Side-chain edits in a minibinder against 6-carboxy-5,6,7,8-tetrahydropterin synthase

The target is 6-carboxy-5,6,7,8-tetrahydropterin synthase, or a domain of it: MTYLSTKTYGHEIGLSATFRQWRALSHCRLLHGYSLSFRFEFEADTLDDKNWVVDFGGLKELKAILEDTFDHKTVVAADDPELEWFHEAARRGVADIVVLPAVGCEKFAEHVYGIASKWLLTERLSPRCRLASVEVKEHGANSAIYRGTSRAAGQRDL

The starting minibinder has 63 residues: GRARYFFLNAKGGRYNVPVFKRLLRIFEKRSYDDEESDEREEVLLDYFEDYFSEIAEAAEAAQ

Structure prediction before any mutation:
Amino acid sequence: MTYLSTKTYGHEIGLSATFRQWRALSHCRLLHGYSLSFRFEFEADTLDDKNWVVDFGGLKELKAILEDTFDHKTVVAADDPELEWFHEAARRGVADIVVLPAVGCEKFAEHVYGIASKWLLTERLSPRCRLASVEVKEHGANSAIYRGTSRAAGQRDL
Amino acid sequence: GRARYFFLNAKGGRYNVPVFKRLLRIFEKRSYDDEESDEREEVLLDYFEDYFSEIAEAAEAAQ
């Protein structure tokens, strides 16, 4: 038996991020932006002594983690051929750059999943409380979900 | 500590990774002098190493 609890940071939080898929042949090759929405699915086989999977009141650091990466950020893939131009834009004070291994809703979900799982570790909430999935929406029509169904990567999918 | 920052400084000096600085700060605040803290530290540092290896590989592929 598994309990699930969810937390959503909707578009109203204002996590405005800009990025591009530099390999795309479409307009997605150009910089474009969204107010991203994030949904976390926490799970546990047993509840704590307050009958919770996780204390929703204790999730303030999770919001800060999302803000570190996405709030008014230009998110750039590490292999983007224009990476030095983006660093110059930051030096000129016209962009706040975050470099990730890759960009796009699927990769953002995977990245956030990894970070939030380690946050559960640092709070000593894992292994009882686990992160089942992260969903990232770029707008109301399109989303990507990353699910942690394996413990193979890093041997610590807690 | 200073050991926890070594990998970020060696690999992330070119890249802005503020979330990892936040996780280290949270971990140090939650860390206790016990064996479980040592195990959790190893898991966290392994995650950082894997992450920066992925970034380095992606950046080299841009050649």
């Amino acid at each position: 038996m598994t309990y699930l609890s969810t937390k959503t940071y909707g578009h109203e939080i204002g996590l405005s991020a800009t990025f591009r898929q530099w390999r795309a042949l479409s307009h997605c090759r150009l910089l474009h932006g969204y107010s991203l929405s994030f949904r976390f699915e926490f799970e546990a086989d047993t509840l704590d002594d307050k009958n919770w999977v996780v204390d929703f009141g204790g999730l303030k650091e999770l919001k800060a983690i999302l803000e570190d990466t996405f709030d008014h950020k230009t998110v750039v893939a590490a292999d983007d051929p224009e990476l030095e131009w983006f660093h110059e834009a930051a030096r000129r004070g016209v962009a706040d750059i975050v470099v990730l291994p890759a960009v796009g809703c699927e990769k953002f979900a995977e990245h956030v999943y990894g970070i939030a799982s380690k946050w559960l570790l640092t709070e000593r909430l894992s292994p009882r409380c686990r992160l089942a999935s992260v969903e990232v929406k770029e707008h109301g029509a399109n989303s990507a979900i990353y699910r942690g169904t394996s413990r193979a990567a890093g041997q610590r999918d807690l | 500590g200073r050991a926890r920052y070594f990998f970020l400084n060696a690999k992330g000096g070119r890249y802005n990774v503020p979330v990892f600085k936040r996780l280290l700060r949270i971990f140090e605040k939650r860390s206790y002098d016990d064996e479980e803290s040592d195990e959790r530290e190893e898991v966290l540092l392994d995650y950082f190493e894997d992450y920066f290896s992925e970034i380095a590989e992606a950046a080299e592929a841009a050649q």

The site spans the target's helical stretches from Glu61 to Thr69 and from His111 to Glu123, a strand from Asp96 to Leu100, and loop residues including Ala78, Asp79, Pro101 and Arg124. All structures and binding outcomes here come from a computer model, with nothing measured in the laboratory. Each candidate makes one edit to the working design, the best binder predicted up to that point.

1. Q: What happens when the binder's third helix takes the edit Glu54 to Tyr? A: The candidate is a far poorer predicted binder, and the edit is dropped. Glu54 rests against the target's Pro101, whereas with tyrosine the binder cannot be placed reliably. The bulky ring may fit badly there, or the lost charge may matter.

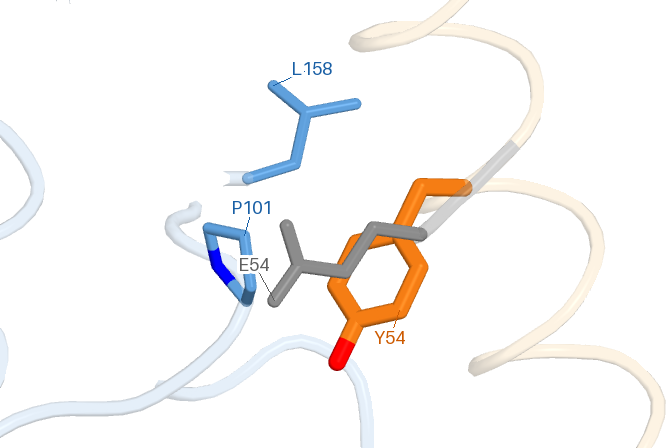
Glu54 to Tyr, with the old side chain in gray, the new one in orange and the target's Pro101 and Leu158 in blue. Only one of the repeated predictions is pictured each time, with dashes for its possible hydrogen bonds; the discussion ignores those that don't recur across predictions.

2. Q: How does Arg22 to His, in the binder's second helix, fare? A: It is predicted to bind more weakly, so arginine stays. Arg22 forms salt bridges with the target's Glu61 and Asp68 and lies against Ala64 and Ile65. Histidine gives no dependable complex, probably because a shorter, mostly neutral side chain cannot link those acids.

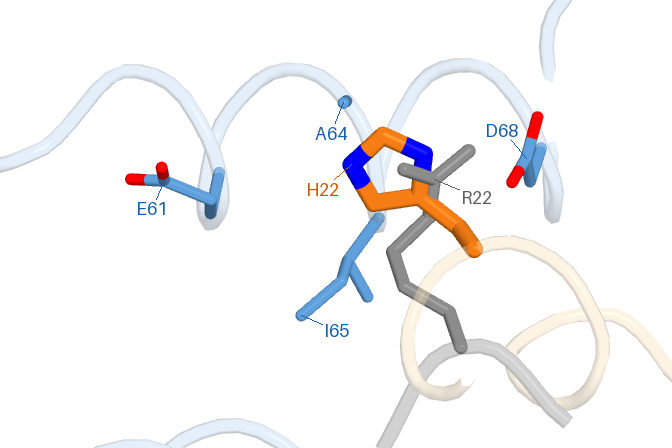
Arg22 to His beside the target's Glu61, Ala64, Ile65 and Asp68.

3. Q: What follows from Tyr15 to Met, in a binder loop? A: A poorer predicted binder results, and it is set aside. Tyr15 only grazes the target's Val99, yet methionine leaves the binder's position uncertain. So light a contact does not explain the loss.

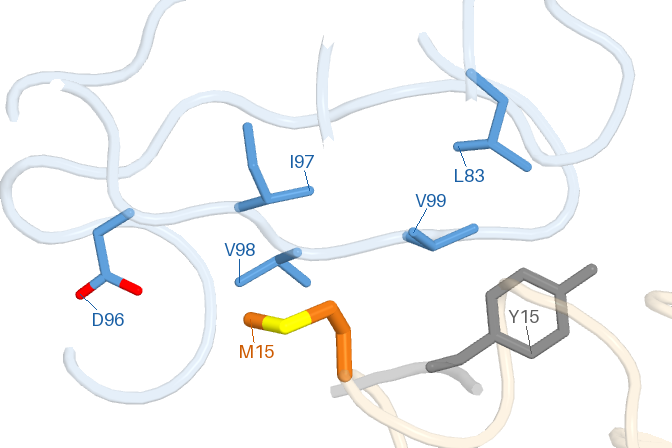
Tyr15 to Met, overlaid on the earlier design's pose, near the target's Leu83 and Asp96 through Val99.

4. Q: What does Val19 to Ala do in the binder's second helix? A: This candidate is predicted to bind more tightly and becomes the working design. Valine touches the target's Ile65 and Ile115, while alanine keeps only Ile115. Elsewhere, binder Pro18 now meets target Val98, binder Leu23 meets target Lys118, and binder Tyr51 hydrogen-bonds to target His111. A smaller side chain may let the surrounding surfaces settle together.

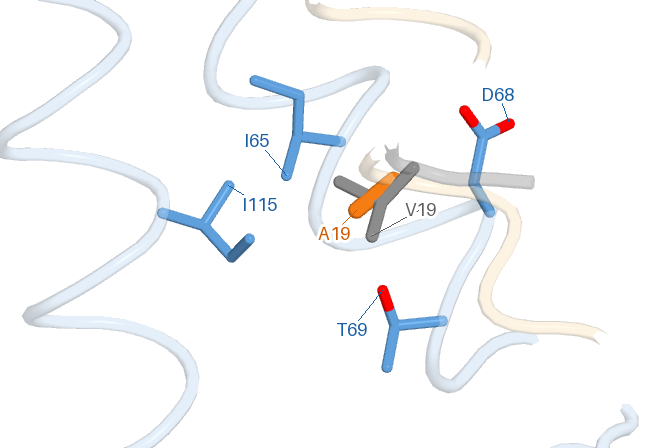
Val19 to Ala among the target's Ile65, Asp68, Thr69 and Ile115.

5. Q: How does Val43 to Ile, in the binder's third helix, compare? A: Predicted binding is about the same, and valine stays. Isoleucine keeps the contact with the target's Leu121 and also reaches Lys118, but the extra nonpolar contact brings no clear benefit.

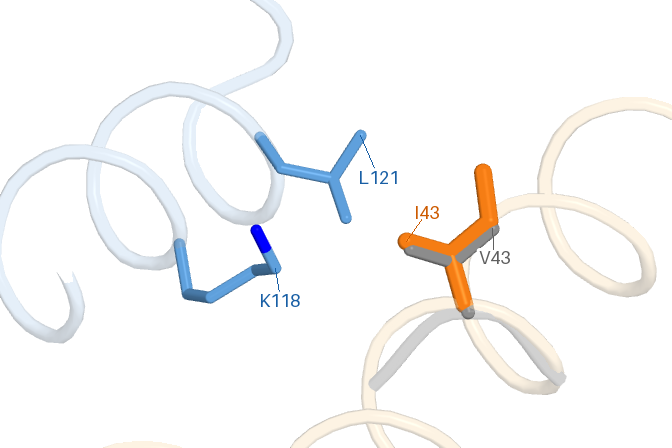
Val43 to Ile with the target's Lys118 and Leu121.

6. Q: What comes of Tyr51 to Asn, further along that helix? A: The candidate is a comparable predicted binder and is not adopted. Tyrosine lies against the target's Pro101 and His111 and hydrogen-bonds to the latter, while asparagine merely brushes His111. Around target Ile115, binder Ala19 loses contact and binder Tyr47 gains a backbone hydrogen bond. Binder Phe20 also reaches target His111, so these shifts may offset the missing ring.

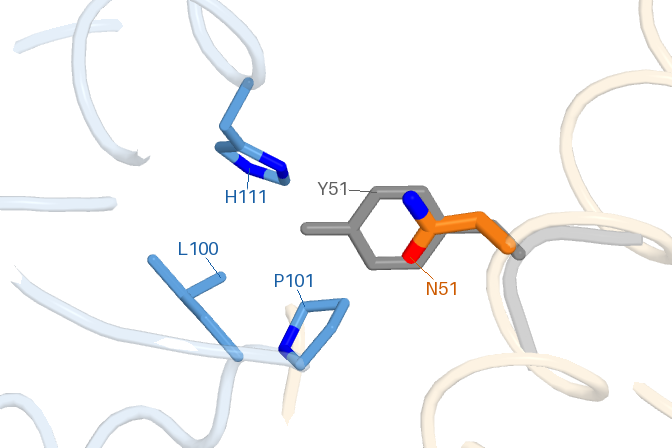
Tyr51 to Asn near the target's Leu100, Pro101 and His111.

7. Q: What is the effect of Ala19 to Tyr in the binder's second helix? A: The design is predicted to bind far more weakly, so alanine remains. Alanine sits against the target's Ile115, but tyrosine yields no trustworthy arrangement. Since alanine also outperforms valine, space here seems limited.

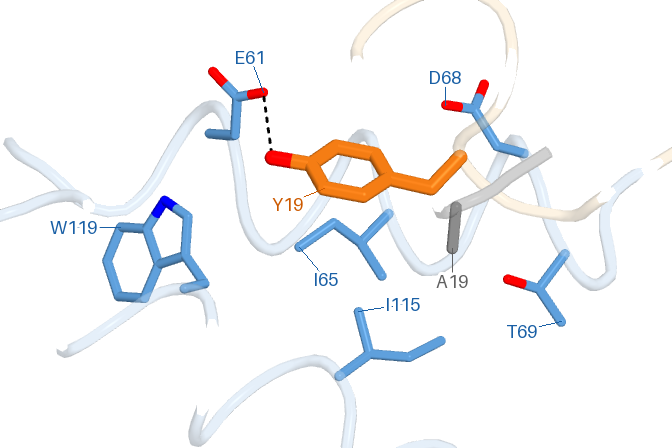
Ala19 to Tyr amid target residues including Ile65, Asp68, Ile115 and Trp119.

8. Q: How does the binder respond to Glu36 to Asp in its third helix? A: Predicted binding hardly moves, and glutamate is kept. The shorter acid preserves the salt bridge to the target's Arg124 but no longer lies along it. Binder Asn16 and Ser37 lose their hydrogen bonds to target Ile97 and Arg124, respectively, while binder Tyr47 gains one to the target's Ile115 backbone. Charge may matter more than length here.

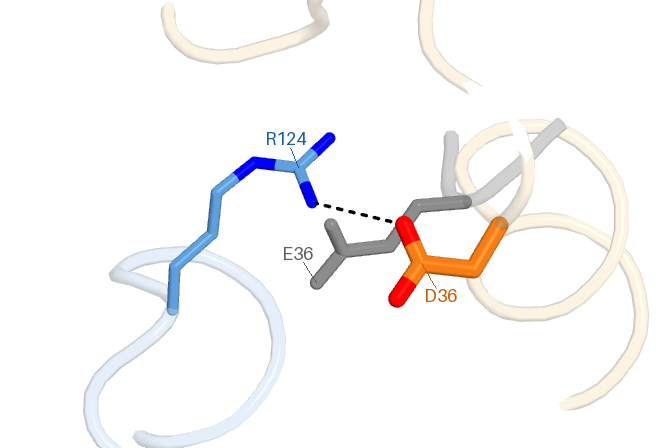
Glu36 to Asp beside the target's Arg124.

9. Q: What about Tyr47 to Arg, in the same helix? A: This is a much poorer predicted binder and is discarded. The tyrosine ring covers the target's Gly114 and Lys118, and with arginine no reliable complex emerges. Replacing a flat ring with a positive charge beside that lysine plausibly costs packing and adds repulsion.

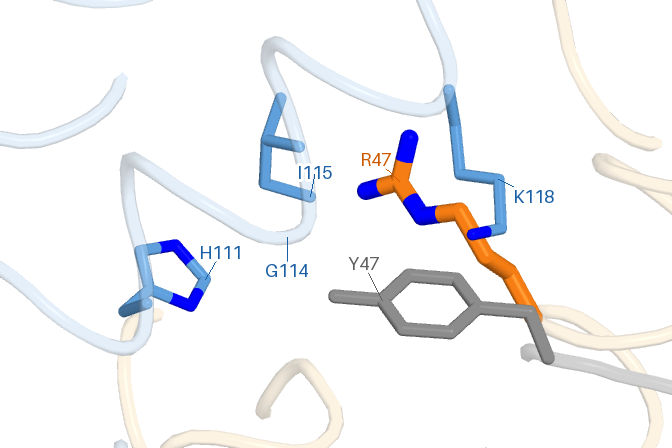
Tyr47 to Arg, overlaid on the earlier design's pose, with the target's His111, Gly114, Ile115 and Lys118.

10. Q: Where does Arg22 to Tyr, in the binder's second helix, lead? A: The candidate is predicted to bind much more weakly, and Arg22 stays. Tyrosine cannot reproduce the salt bridges to the target's Glu61 and Asp68, and the binder's placement becomes doubtful. Together with the histidine result, this suggests a need for a long, positive side chain.

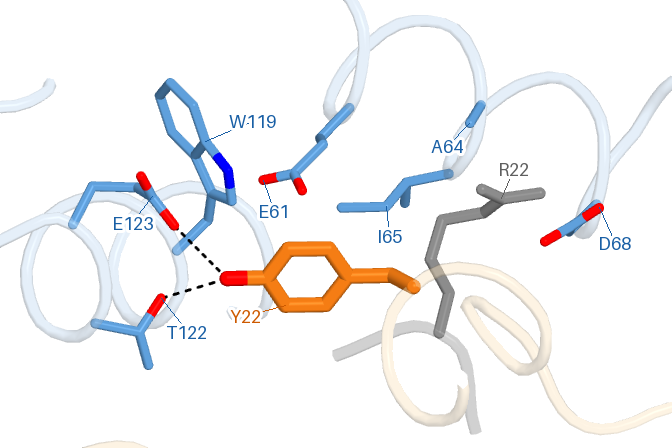
Arg22 to Tyr among target residues including Glu61, Ala64, Ile65 and Asp68.

11. Q: How does Phe20 to Arg, also in the second helix, turn out? A: It makes a far poorer predicted binder, so phenylalanine is retained. Phe20 leans on the target's Ile115, while the arginine version finds no convincing fit. A charged group is probably costly against this nonpolar surface.

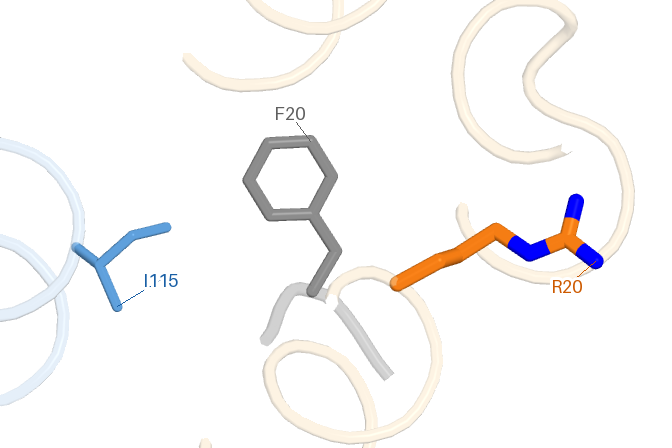
Phe20 to Arg, overlaid on the earlier design's pose, beside the target's Ile115.

12. Q: What does Tyr51 to Phe do in the binder's third helix? A: The result is a better predicted binder, which becomes the working design. Removing the hydroxyl ends the hydrogen bond to the target's His111, but the ring still touches His111 and Pro101 and adds Leu100. Binder Ile55 also reaches target Leu100, and binder Tyr47 hydrogen-bonds to the target's Ile115 backbone, although binder Pro18 leaves target Val98. Asparagine's tolerance suggests that a ring is optional, but a wholly nonpolar one seems to fit best.

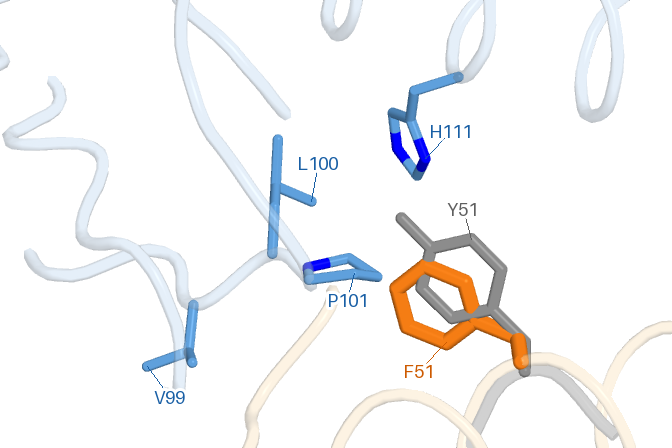
Tyr51 to Phe with the target's Val99, Leu100, Pro101 and His111.

13. Q: What happens with Tyr47 to Phe, one turn away? A: It is predicted to bind about as tightly, and tyrosine stays. The ring still covers the target's Gly114 and Lys118, exchanging its hydrogen bond to the Ile115 backbone for packing against that residue. Binder Glu54 gains a salt bridge to target Lys107. Given the arginine result, the ring appears more important than its hydroxyl.

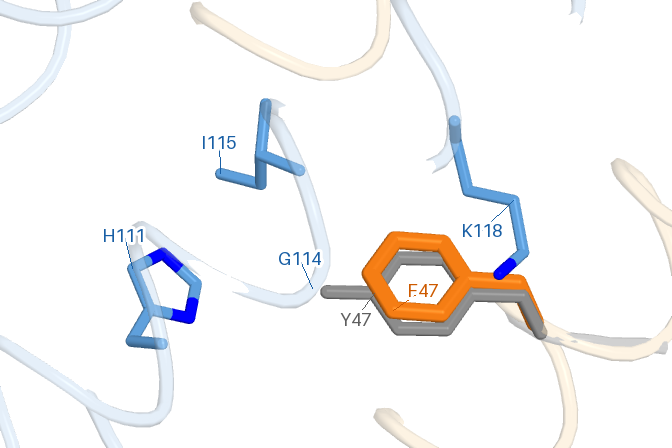
Tyr47 to Phe near the target's His111, Gly114, Ile115 and Lys118.

14. Q: How does Ala62 to Asn, near the binder's C-terminus, fare? A: Predicted binding is essentially unchanged, so the edit is left out. Asparagine keeps alanine's contact with the target's Asp79, hydrogen-bonds to its backbone and touches target Trp22. Added contacts at this end of the helix may count for little.

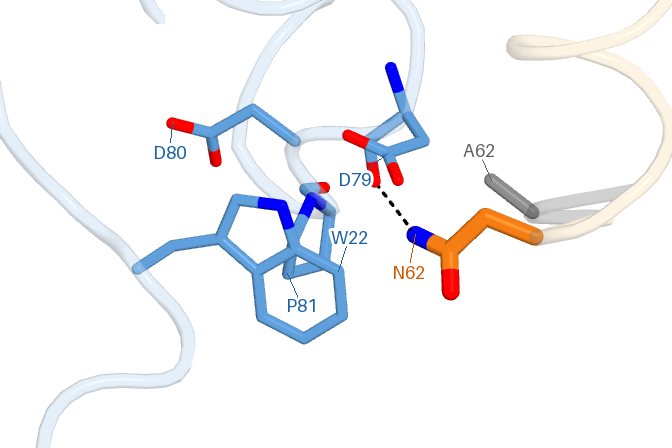
Ala62 to Asn with the target's Trp22, Asp79, Asp80 and Pro81.

15. Q: What follows from Pro18 to Arg, early in the binder's second helix? A: Tighter binding is predicted, and the edit joins the working design. Arginine keeps proline's contact with the target's Asp68 and forms a salt bridge to Asp96, though it comes close to the target's positive Lys73. Binder Arg14 gains a hydrogen bond to target His87, binder Asn16 and Ile26 meet target Val98 and Glu123, respectively, and binder Arg22 leaves target Ile65. The gains seem to outweigh any repulsion.

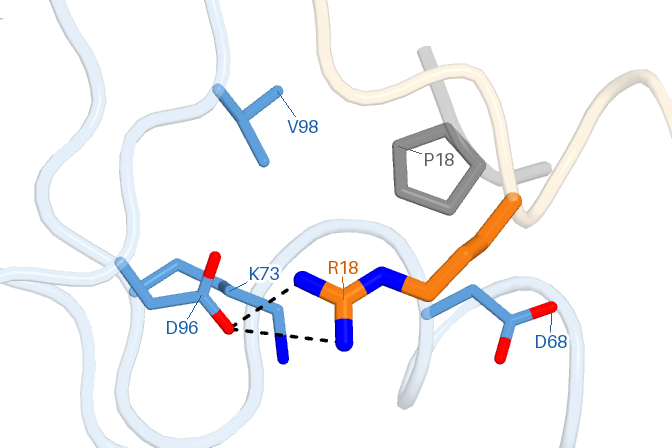
Pro18 to Arg among the target's Asp68, Lys73, Asp96 and Val98.

16. Q: What is the effect of Ser31 to Tyr, in the loop after the binder's second helix? A: The candidate is a similar predicted binder, and serine remains. Serine just skims the target's Arg124, and tyrosine finds no lasting partner. Binder Asp34 gains a salt bridge to that arginine, without evident benefit.

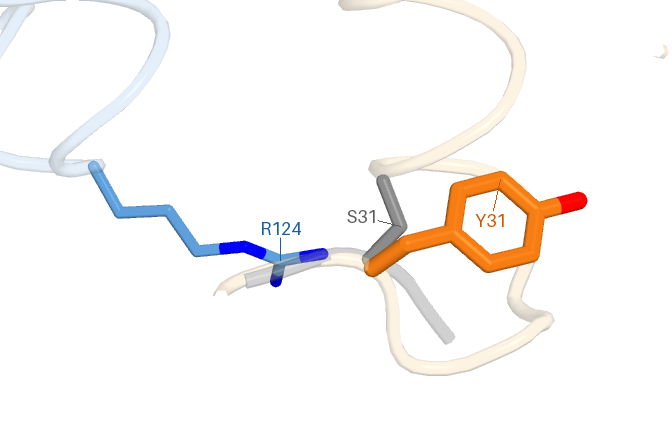
Ser31 to Tyr near the target's Arg124.

17. Q: How does Arg18 to Lys, in the binder's second helix, compare? A: Lysine gives a better predicted binder and is carried forward. It still lies against the target's Asp68 and now makes its salt bridge there instead of with Asp96, no longer crowding the target's Lys73. Pairing with an acid while avoiding a like charge probably explains the gain.

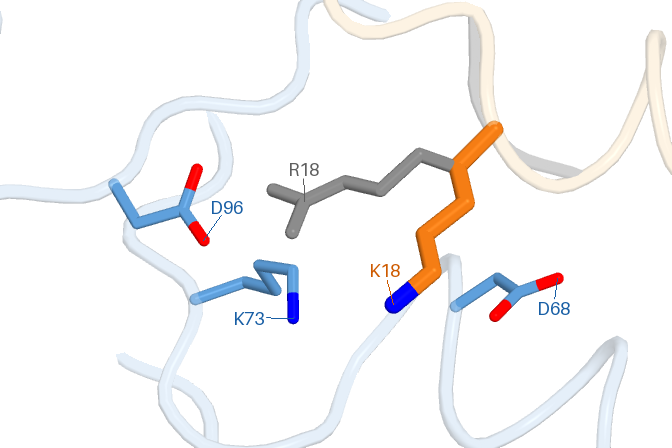
Arg18 to Lys with the target's Asp68, Lys73 and Asp96.

18. Q: What does the loop edit Ser31 to Tyr do when the binder carries Lys18? A: The candidate is predicted to bind far more weakly and is rejected. Serine has only a glancing contact with the target's Arg124, yet with tyrosine the complex is now uncertain. The contacts do not explain why a previously neutral edit fares so differently.

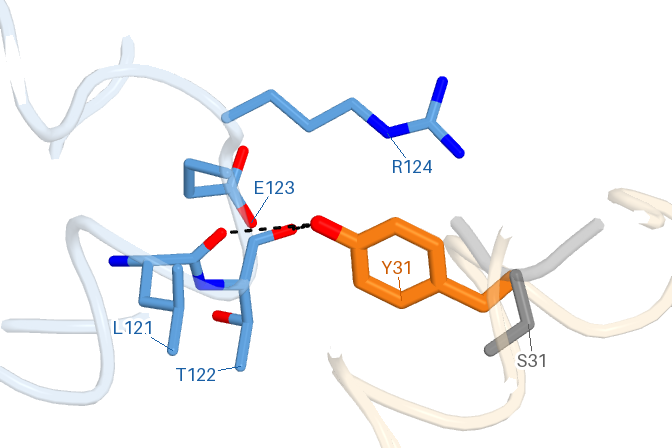
Ser31 to Tyr beside the target's Leu121, Thr122, Glu123 and Arg124.

19. Q: What comes of Ile55 to Val in the binder's third helix? A: It is a poorer predicted binder, so isoleucine stays. Isoleucine reaches the target's Ala78, Val99, Leu100 and Pro101, while valine retains only Pro101. Binder Ala58 also loses target Ala78. The shorter side chain apparently underfills this nonpolar patch.

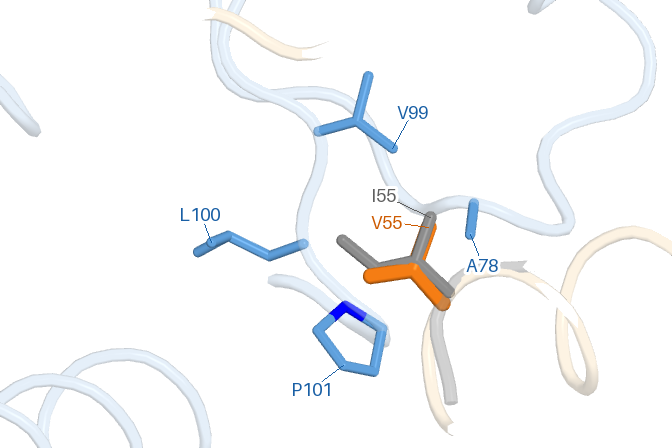
Ile55 to Val with the target's Ala78, Val99, Leu100 and Pro101.

The best design overall is candidate 17, a far better predicted binder than the start, with a confidently modelled interface. It carries Pro18 to Lys, Val19 to Ala and Tyr51 to Phe: GRARYFFLNAKGGRYNVKAFKRLLRIFEKRSYDDEESDEREEVLLDYFEDFFSEIAEAAEAAQ

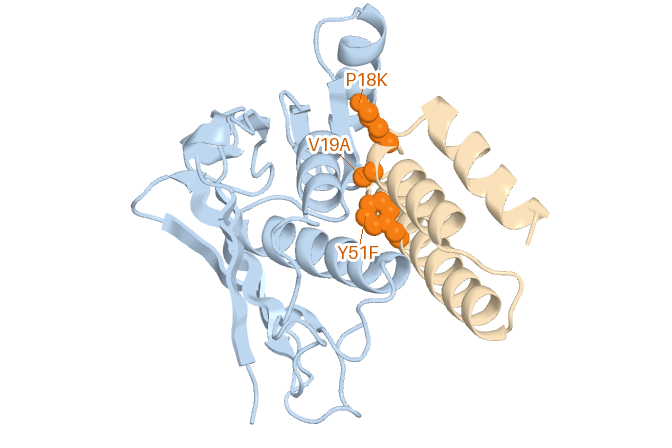
The whole final complex, with the target in pale blue, the binder in pale orange and side chains that differ from the start as orange spheres.

The predictions favor a binder that meets the target's acids with long, positive side chains: Arg22 between target Glu61 and Asp68, and Lys18 paired with target Asp68 and clear of Lys73. Along the target helix bearing Ile115 and Lys118, they favor a small residue at binder position 19, phenylalanine at 20 and an aromatic ring at 47. The target's Leu100 and Pro101 patch is best served by the nonpolar binder residues Phe51 and Ile55, and its Arg124 accepts either acid at binder position 36. Binder Leu23, Phe27 and Leu44 add nonpolar packing, and Arg30 and Arg40 add polar contacts, though no edit tests them.

The predictions argue against bulk at binder position 19, rings in place of Arg22, arginine at 20 or 47, and a shorter side chain at 55. They also disfavor methionine at 15, tyrosine at 54 and, alongside Lys18, tyrosine at 31, so a light contact does not mean that a position is free to change.